# Side-chain replacements in a minibinder for uroporphyrinogen-III synthase

The target was uroporphyrinogen-III synthase from Paracoccaceae, possibly a single domain of it: MRMVPQSCAIPVLITRPEPQASRFAQDLQARYGPKVFPVLSPLLAPKMLYPAVPSGPFGSVILTSETGARAAAAMAEALPKRAYCVGDHTAEVATALGFDARSAAGDAAALLKLLLSARGDAPFLHLRGRETRGDIVQRLRDAEVAADEVILYAQEPQPLGSKALEILQGAGPVVAPLFSPRSATVFRQAVSQLPEHVKLSERLCLVALSPAVASAVGGDFARQIVTASAPTQTELFSAMDRFIFIA

The starting design was a 71-residue minibinder: DDMSELSYDDGIYYYIAKLGGKSYYAVFEEDDEDFLSEFKKAYKKAKTAEDLEKLQDDDYFDLVEIDPSKN

Predicted starting complex, target first:
């Protein structure tokens, strides 16, 4: 007897950011095979803002994330080559992108100490995201070291893709794993914009990585919400099994 | 140790940490080195999970208590 995979497959709506969304889809397919149909619709992505850059000249830049390093590289001809990075991964990415990068190999206090020992490379310019945490520029200014910052990118909510909208507005069960409180909040907002006739309470099964993710999305519009027993991919899949496997 | 090395599970970064006689997953979705550094600094001073509450209020990480009955 031949399987009818597409007509029997359960759509799994994956809304986490890339590249993790694609990697999760591969692992999902490996675990469930033809029982699932992954649909990718990342709800958060970095968006370049193209701001006016503060007046220079700057002696060096400060980079605190991989996304920040990539955003800085897109405008590298306007920037000094010397880069000070909080940690080794950001420094490795910055070096691969053409910066002369140094790592503080630590925390914000280690970075501040490194920058203060490198005052000759001031003024410093922190190339950051809108959502980036920390206040390194203010700490430098409090120590009377010339520094400025520019917000190069934002982690912006993205609309649900056309395929995601089709499965949410269609028939049959839909499973949606959720991985962070921030993404879960965006998910709730996105589904709240669906037409009133869409009955997610009859179709949508939510699988939260943790209780905080479950709290952020809320379950009152869904058929069911379950939470992984630990915030790992193994336990997320264990929680998903009940919606995918037929005993 | 009080806190594990950083673990990675396909886009999920976490520590296993002891605080106030309880064990937790401290979970991060991405490798934001500035925030991970601030977390480690705060953890070294913390005695309970509540001492990390300020960092949790921004929704950048999730602190999940490990149930000892499931060891």
């Amino acid at each position: 007897m031949r399987m009818v995979p597409q007509s029997c497959a359960i759509p799994v709506l994956i809304t986490r950011p890339e590249p993790q969304a694609s990697r999760f889809a591969q692992d999902l397919q490996a675990r469930y095979g033809p029982k699932v149909f992954p649909v990718l619709s990342p709800l958060l992505a970095p968006k370049m803002l193209y701001p006016a850059v503060p007046s220079g000249p700057f002696g060096s830049v400060i980079l605190t994330s991989e996304t920040g390093a990539r955003a800085a590289a897109a405008m590298a001809e306007a920037l000094p080559k010397r880069a000070y990075c909080v940690g080794d991964h950001t420094a490795e990415v910055a070096t691969a992108l053409g910066f002369d990068a140094r790592s503080a190999a630590g925390d914000a206090a280690a970075l501040l100490k490194l920058l203060l020992s490198a005052r000759g490379d001031a003024p410093f310019l922190h190339l950051r995201g809108r959502e980036t945490r920390g206040d390194i520029v203010q700490r430098l200014r409090d120590a009377e070291v010339a520094a400025d910052e520019v917000i190069l990118y934002a982690q912006e909510p993205q609309p649900l893709g056309s395929k995601a909208l089709e499965i949410l507005q269609g028939a049959g069960p839909v499973v949606a794993p959720l991985f962070s409180p921030r993404s879960a909040t965006v998910f709730r907002q996105a589904v709240s914009q669906l037409p009133e006739h869409v009955k997610l309470s009859e179709r949508l099964c939510l699988v939260a990585l943790s209780p905080a993710v479950a709290s952020a999305v809320g379950g009152d519009f869904a058929r069911q919400i379950v939470t992984a027993s630990a915030p790992t991919q193994t336990e997320l899949f264990s929680a998903m099994d009940r919606f995918i496997f037929i005993a | 140790d009080d806190m594990s090395e950083l673990s990675y599970d396909d886009g999920i970064y976490y520590y296993i940490a002891k605080l106030g006689g309880k064990s937790y997953y401290a979970v991060f979705e991405e490798d934001d080195e500035d925030f991970l550094s601030e977390f480690k600094k705060a953890y070294k001073k913390a005695k309970t999970a509540e001492d990390l509450e300020k960092l949790q209020d921004d929704d950048y990480f999730d602190l999940v208590e490990i149930d000892p009955s499931k060891n």

The site combined target loops with neighboring helices. In the starting design, the binder's strands lay against target Leu209 and Ala230 to Thr232. Its first helix met target Thr64, Gly87, Thr90 and Arg133, and its residues 59 and 62 reached target Pro181 and Ser210.

All structures and outcomes here were computed rather than measured, so every statement about binding is a prediction. Each mutant was built from and compared with the best design so far, called the reference.

## 1. Asp59Phe

The Asp59Phe mutant ranked worse than the starting design. Binder Asp59, in a loop, had rested against target Pro181. Aromatic rings often stack well on proline, but this mutant could not be placed reliably on the target. The ring may have been too bulky, or the charge may have mattered.

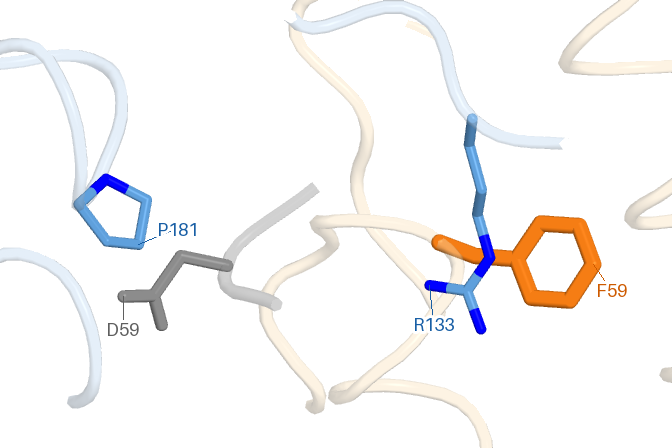
Asp59Phe laid onto the earlier pose near target Arg133 and Pro181, with the old side chain gray, the new one orange and target residues blue. Each close-up shows one of several predicted models, with close polar atoms joined by dashes; the discussion ignores those that don't recur across predictions.

## 2. Glu33Asn/Asp34Lys

Glu33Asn/Asp34Lys was computed to be unfavorable. In the binder's first helix, Glu33 had packed against target Val86 and Gly87 and hydrogen-bonded to Thr90 and the Gly87 backbone, while Asp34 had touched target Thr64. The mutant's pose was uncertain. Asparagine has less reach than glutamate and lysine reversed a charge, so either could have been responsible.

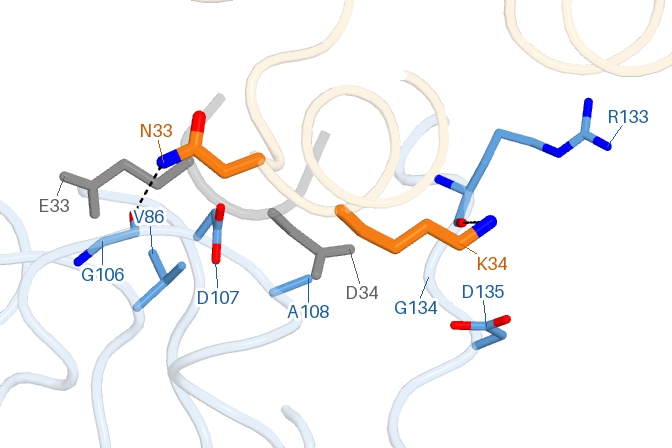
Glu33Asn/Asp34Lys with target Val86, Gly106, Asp107 and Arg133.

## 3. Glu38Gln

Glu38Gln left the ranking essentially unchanged. Binder Glu38, in the first helix, had no lasting target contact, whereas the neutral glutamine hydrogen-bonded to the backbone of target Arg133. Binder Lys41 also no longer sat near the like-charged target Arg139. These apparent gains brought no clear predicted benefit, and the starting design remained the reference.

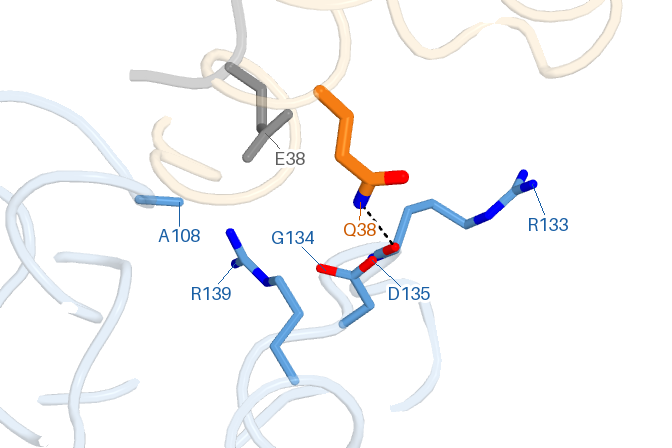
Glu38Gln with target Arg133, Gly134 and Arg139.

## 4. Ile12Val/Val64Ile

By the model, Ile12Val/Val64Ile was less likely to bind. Both were strand positions: binder Ile12 had packed against target Leu209, and binder Val64 against target Pro231. No dependable pose emerged. Removing a carbon at one position and adding one at the other may have spoiled a close hydrophobic fit, though their effects could not be separated.

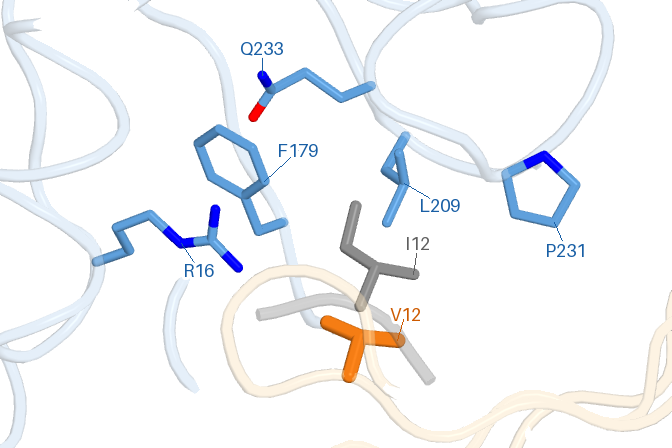
Ile12Val with target Phe179, Leu209 and Pro231.

## 5. Asp34Arg

Asp34Arg ranked below the reference. The contact of binder Asp34 with target Thr64 gave way to an uncertain pose. A long, positive side chain plausibly suited this spot poorly, given the nearby target Arg133. That reading also fitted the earlier mutant containing Lys34.

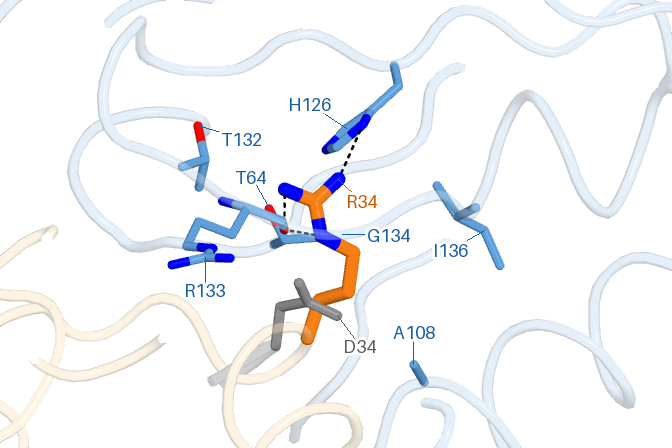
Asp34Arg with target Thr64, Thr132 and Arg133.

## 6. Tyr14Glu/Val27Thr

The model judged Tyr14Glu/Val27Thr unfavorable. On the binder's strands, Tyr14 had lain against target Thr232 and Val27 against target Pro231. The mutant found no convincing placement. Both replacements made this face more polar, which probably suited the proline-centered patch less well.

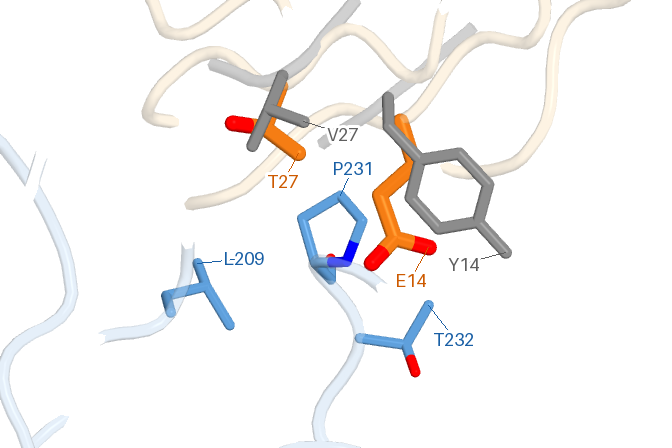
Tyr14Glu/Val27Thr laid onto the earlier pose near target Leu209, Pro231 and Thr232.

## 7. Asp34Ser

Asp34Ser ranked far better and became the reference. Binder Ser34 kept the aspartate's contact with target Thr64, while also packing against target Arg133 and hydrogen-bonding to its backbone. Its neighbors gained too: binder Asp32 now touched target Ser65 and hydrogen-bonded to Thr132, and binder Glu33 formed a backbone-to-backbone hydrogen bond with target Thr64.

A small, neutral side chain probably let the helix settle between these target loops. Aspartate may have been costly to bury there, and lysine and arginine too long as well as charged.

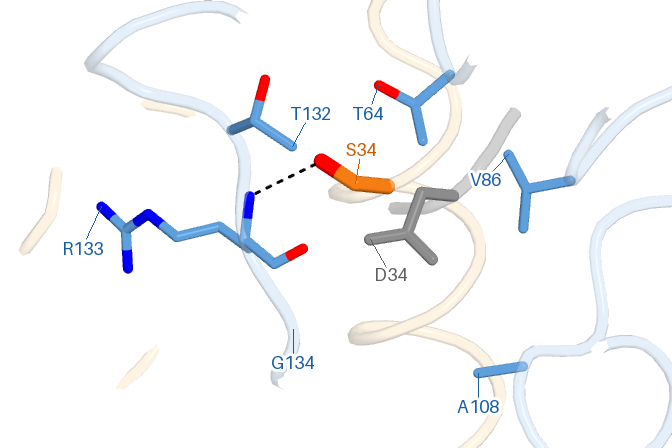
Asp34Ser with target Thr64, Thr132, Arg133 and Gly134.

## 8. Glu33Tyr/Lys41Leu

Glu33Tyr/Lys41Leu was far less likely to bind, by the model. In the reference, binder Glu33 hydrogen-bonded to the backbone of target Gly87, His89 and Thr90, and to the Thr90 side chain. Farther along the helix, binder Lys41 sat near target Arg139. The mutant had no trustworthy pose. Leucine removed a possible repulsion, so the likelier problem was that tyrosine could not mimic a carboxylate cradled by backbone groups, although neither replacement was tested alone.

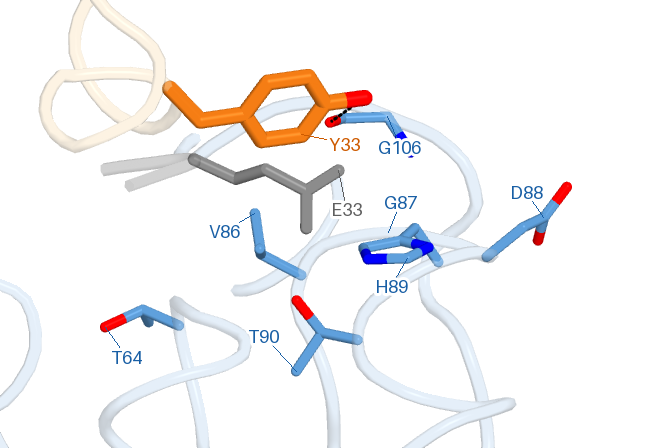
Glu33Tyr with target Thr64, Gly87, His89 and Thr90.

## 9. Asp32Asn/Asp62Ser

Asp32Asn/Asp62Ser ranked far worse. Binder Asp32, in the loop before the first helix, had touched target Ser65 and hydrogen-bonded to Thr132. Binder Asp62, on the last strand, had hydrogen-bonded to target Ser210. The model could not position the mutant with confidence. Asparagine and serine accept hydrogen bonds less strongly than a carboxylate, which may have mattered at either position.

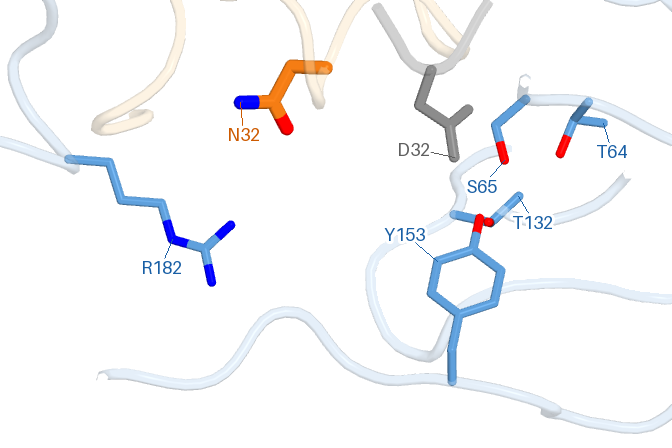
Asp32Asn laid onto the earlier pose near target Ser65, Thr132 and Arg182.

## 10. Tyr13Phe

Tyr13Phe was computed to be strongly unfavorable. Binder Tyr13, on the second strand, had no persistent contact with the target, yet removing its hydroxyl left the pose unresolved. The contacts did not explain this, and a role in the binder's own fold was only a possibility.

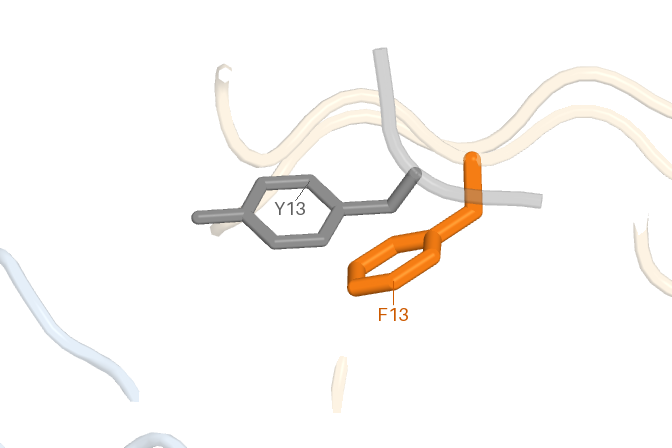
Tyr13Phe, with no target residue close enough to be drawn.

## 11. Tyr25Ile/Asp58Glu

Tyr25Ile/Asp58Glu fell far below the reference in rank. On the binder's third strand, Tyr25 had covered target Ala230 and Pro231, but isoleucine reached only Pro231. In a binder loop, Glu58 preserved the salt bridge to target Arg133 but lost the aspartate's packing against it. Binder Lys40 also lost its hydrogen bond to the target Ala105 backbone, and binder Lys44 its salt bridge to target Asp107. Keeping hydrophobicity and charge was apparently insufficient when the shapes changed.

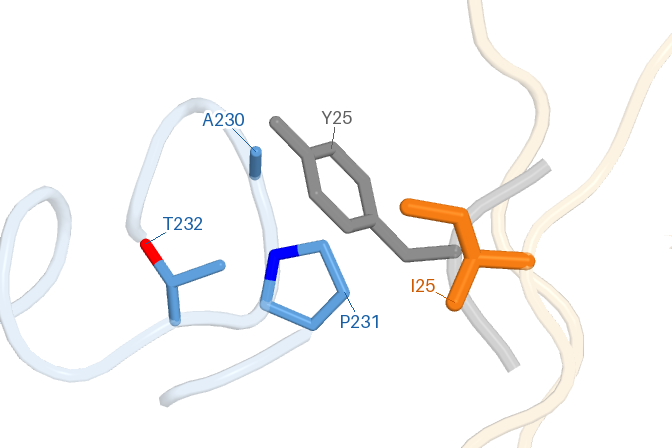
Tyr25Ile with target Ala230, Pro231 and Thr232.

## 12. Asp9Lys/Glu30Asp

By the model, Asp9Lys/Glu30Asp was more likely to bind, and both replacements were carried forward. Binder Asp9, on the first strand, had only grazed target Gln233, and lysine made no lasting contact. Binder loop residue 30 brushed target Gln155 both before and after.

The larger changes lay elsewhere. Binder Ile12, Glu29 and Glu33 gained packing against target Thr232, Pro17 and Val86, respectively, while binder Glu33 and Lys40 lost some hydrogen bonds to the target backbone. A small shift in pose may have helped, but neither replacement could be credited individually.

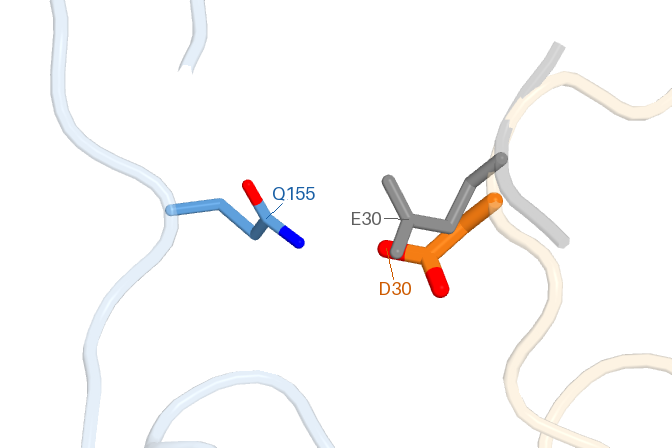
Glu30Asp with target Gln155.

## 13. Asp32Ala

Asp32Ala ranked worse than the new reference. Binder Asp32 had packed against target Ser65 and Thr132 and hydrogen-bonded to the latter, and alanine did none of this. Next door, binder Glu33 lost its backbone bond to target Thr64, and binder Ser34 its packing against target Arg133. Gains elsewhere, including a salt bridge from binder Lys40 to target Asp107, did not compensate. The aspartate seemed to anchor the start of the helix, consistent with the earlier mutant containing Asn32.

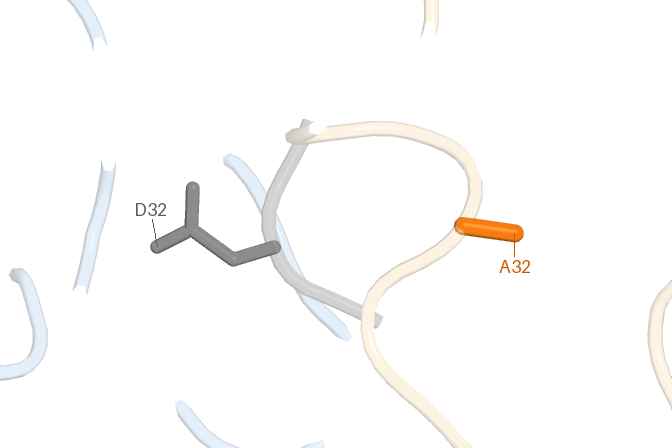
Asp32Ala, with the old binder laid onto the new pose and no target residue close enough to be drawn.

## 14. Phe35Ile

The model found Phe35Ile much less likely to bind. Binder Phe35, in the first helix, had lain against target Glu131 and Arg133, whereas isoleucine touched only Arg133. Binder Glu29 gained a salt bridge to target Arg16, but binder Ile12 lost contact with target Leu209 and Thr232. A flat ring probably covered the long, charged target side chains better than a branched group could.

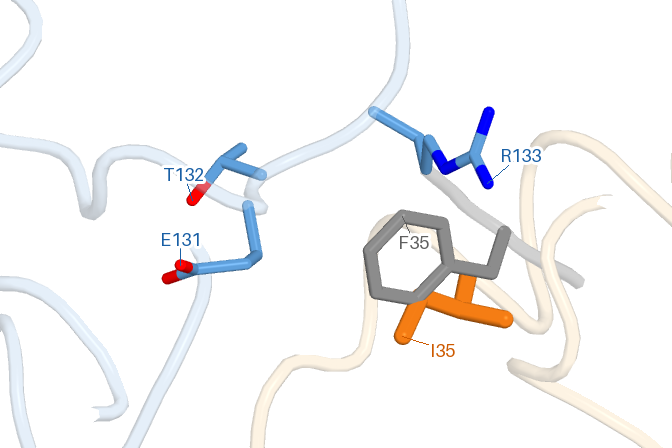
Phe35Ile with target Glu131, Thr132 and Arg133.

## 15. Phe35Gln

Phe35Gln was computed to be unfavorable. Glutamine made only glancing contact with target Glu131 and Arg133, where the ring had packed. Binder Asp30 and Asp31 gained hydrogen bonds, while binder Glu29 and Glu33 lost packing against target Pro17 and Val86, respectively. Since neither an aliphatic nor a polar replacement matched phenylalanine, its broad aromatic face was probably what counted.

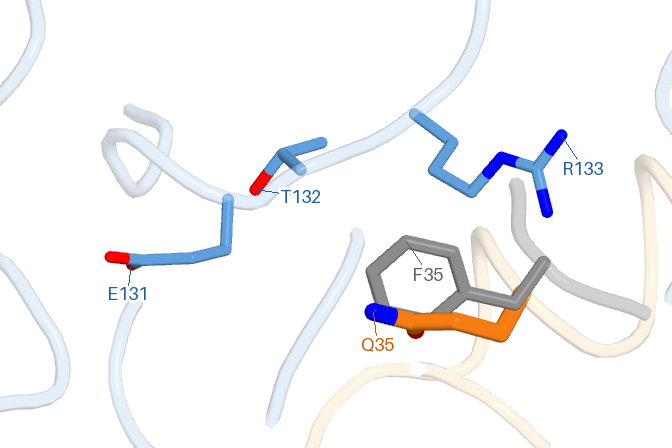
Phe35Gln with target Glu131, Thr132 and Arg133.

## 16. Val27Met

Val27Met ranked about level with the reference and was not kept. Methionine packed against target Pro231, as binder Val27 had. Binder Tyr14 gained a hydrogen bond to that proline's backbone and binder Glu29 gained polar contacts, but binder Ile12 lost its packing against target Leu209 and Thr232. The position seemed to tolerate a longer nonpolar side chain without profiting from it.

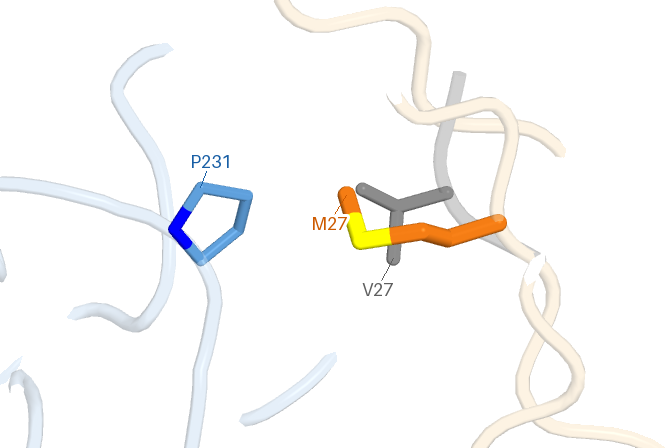
Val27Met with target Pro231.

## 17. Leu63Ile

Leu63Ile ranked better and became the reference. Neither side chain at this position on the binder's last strand made steady target contact. Elsewhere, binder Glu29 gained a salt bridge to target Arg16, and binder Asp31 and Glu33 gained packing against target Glu66 and His89, respectively. Binder Tyr8, Gly11 and Ile12 each lost an interaction. The effect was presumably indirect: beta-branched residues favor strands, so isoleucine may have steadied the stretch between the contacting binder residues Asp62 and Val64.

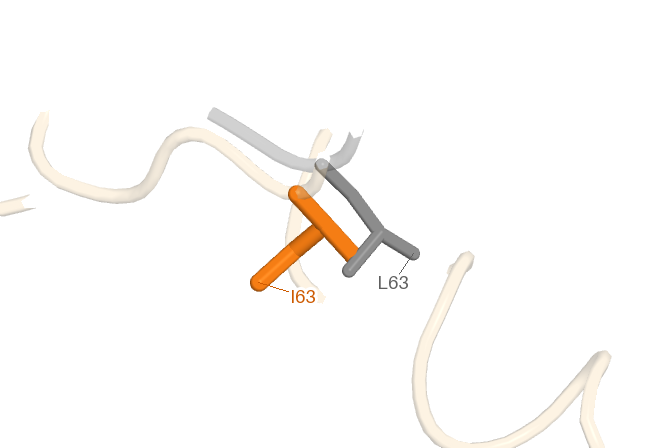
Leu63Ile, with no target residue close enough to be drawn.

## 18. Asp62Ser

Asp62Ser, this time alone, was less likely to bind by the model. Serine kept the hydrogen bond from binder position 62 to target Ser210 but lost the packing against target Pro181. A new salt bridge between binder Lys40 and target Asp107 did not make up the difference. The aspartate's extra reach or its charge apparently mattered, and its loss may also have contributed to the result of Asp32Asn/Asp62Ser.

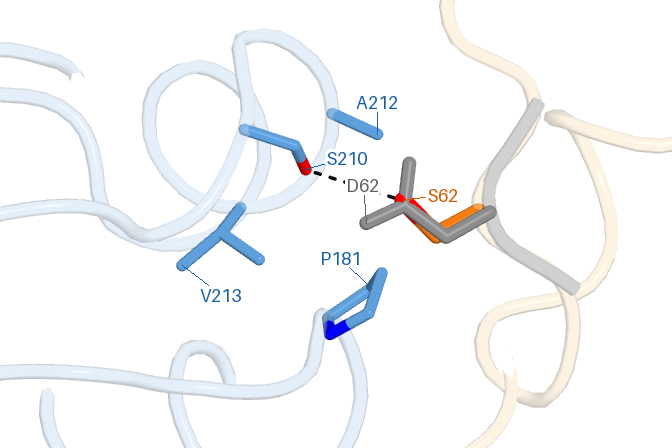
Asp62Ser with target Pro181, Ser210, Ala212 and Val213.

## The final design

The best design was the Leu63Ile mutant, carrying Asp9Lys/Glu30Asp/Asp34Ser/Leu63Ile relative to the start. It ranked far better than the starting design, and its interface was predicted with confidence.

Its sequence was: DDMSELSYKDGIYYYIAKLGGKSYYAVFEDDDESFLSEFKKAYKKAKTAEDLEKLQDDDYFDIVEIDPSKN

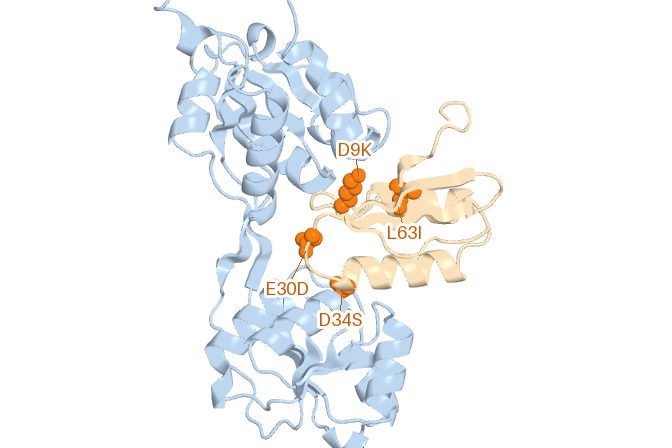
The final complex, with the target pale blue, the binder pale orange and the side chains that differ from the start as orange spheres.

## What this target wants from a binder

The predictions favored a close fit at the start of the binder's first helix. This meant aspartate at 32 against target Ser65 and Thr132, small, neutral serine at 34 between target Thr64 and Arg133, and phenylalanine at 35 across target Glu131 and Arg133. Glutamate at 33, bonded to target Thr90, also appeared important, though it was only replaced in pairs.

Beyond the helix, they favored keeping binder Asp59 and Asp62 beside target Pro181 and Ser210. Paired replacements also supported keeping binder Asp58 at target Arg133, and hydrophobic packing by binder Ile12, Tyr25, Val27 and Val64 over target Leu209, Ala230 and Pro231. Tyrosine at 13, isoleucine at 63 and the Lys9/Asp30 pair were preferred despite little or no direct contact.

The predictions disfavored long, positive side chains at 34, loss of the ring at 35, a bulky ring at 59 and trimming the aspartates at 32 or 62. More tentatively, they also disfavored a more polar strand face against target Pro231 and Thr232.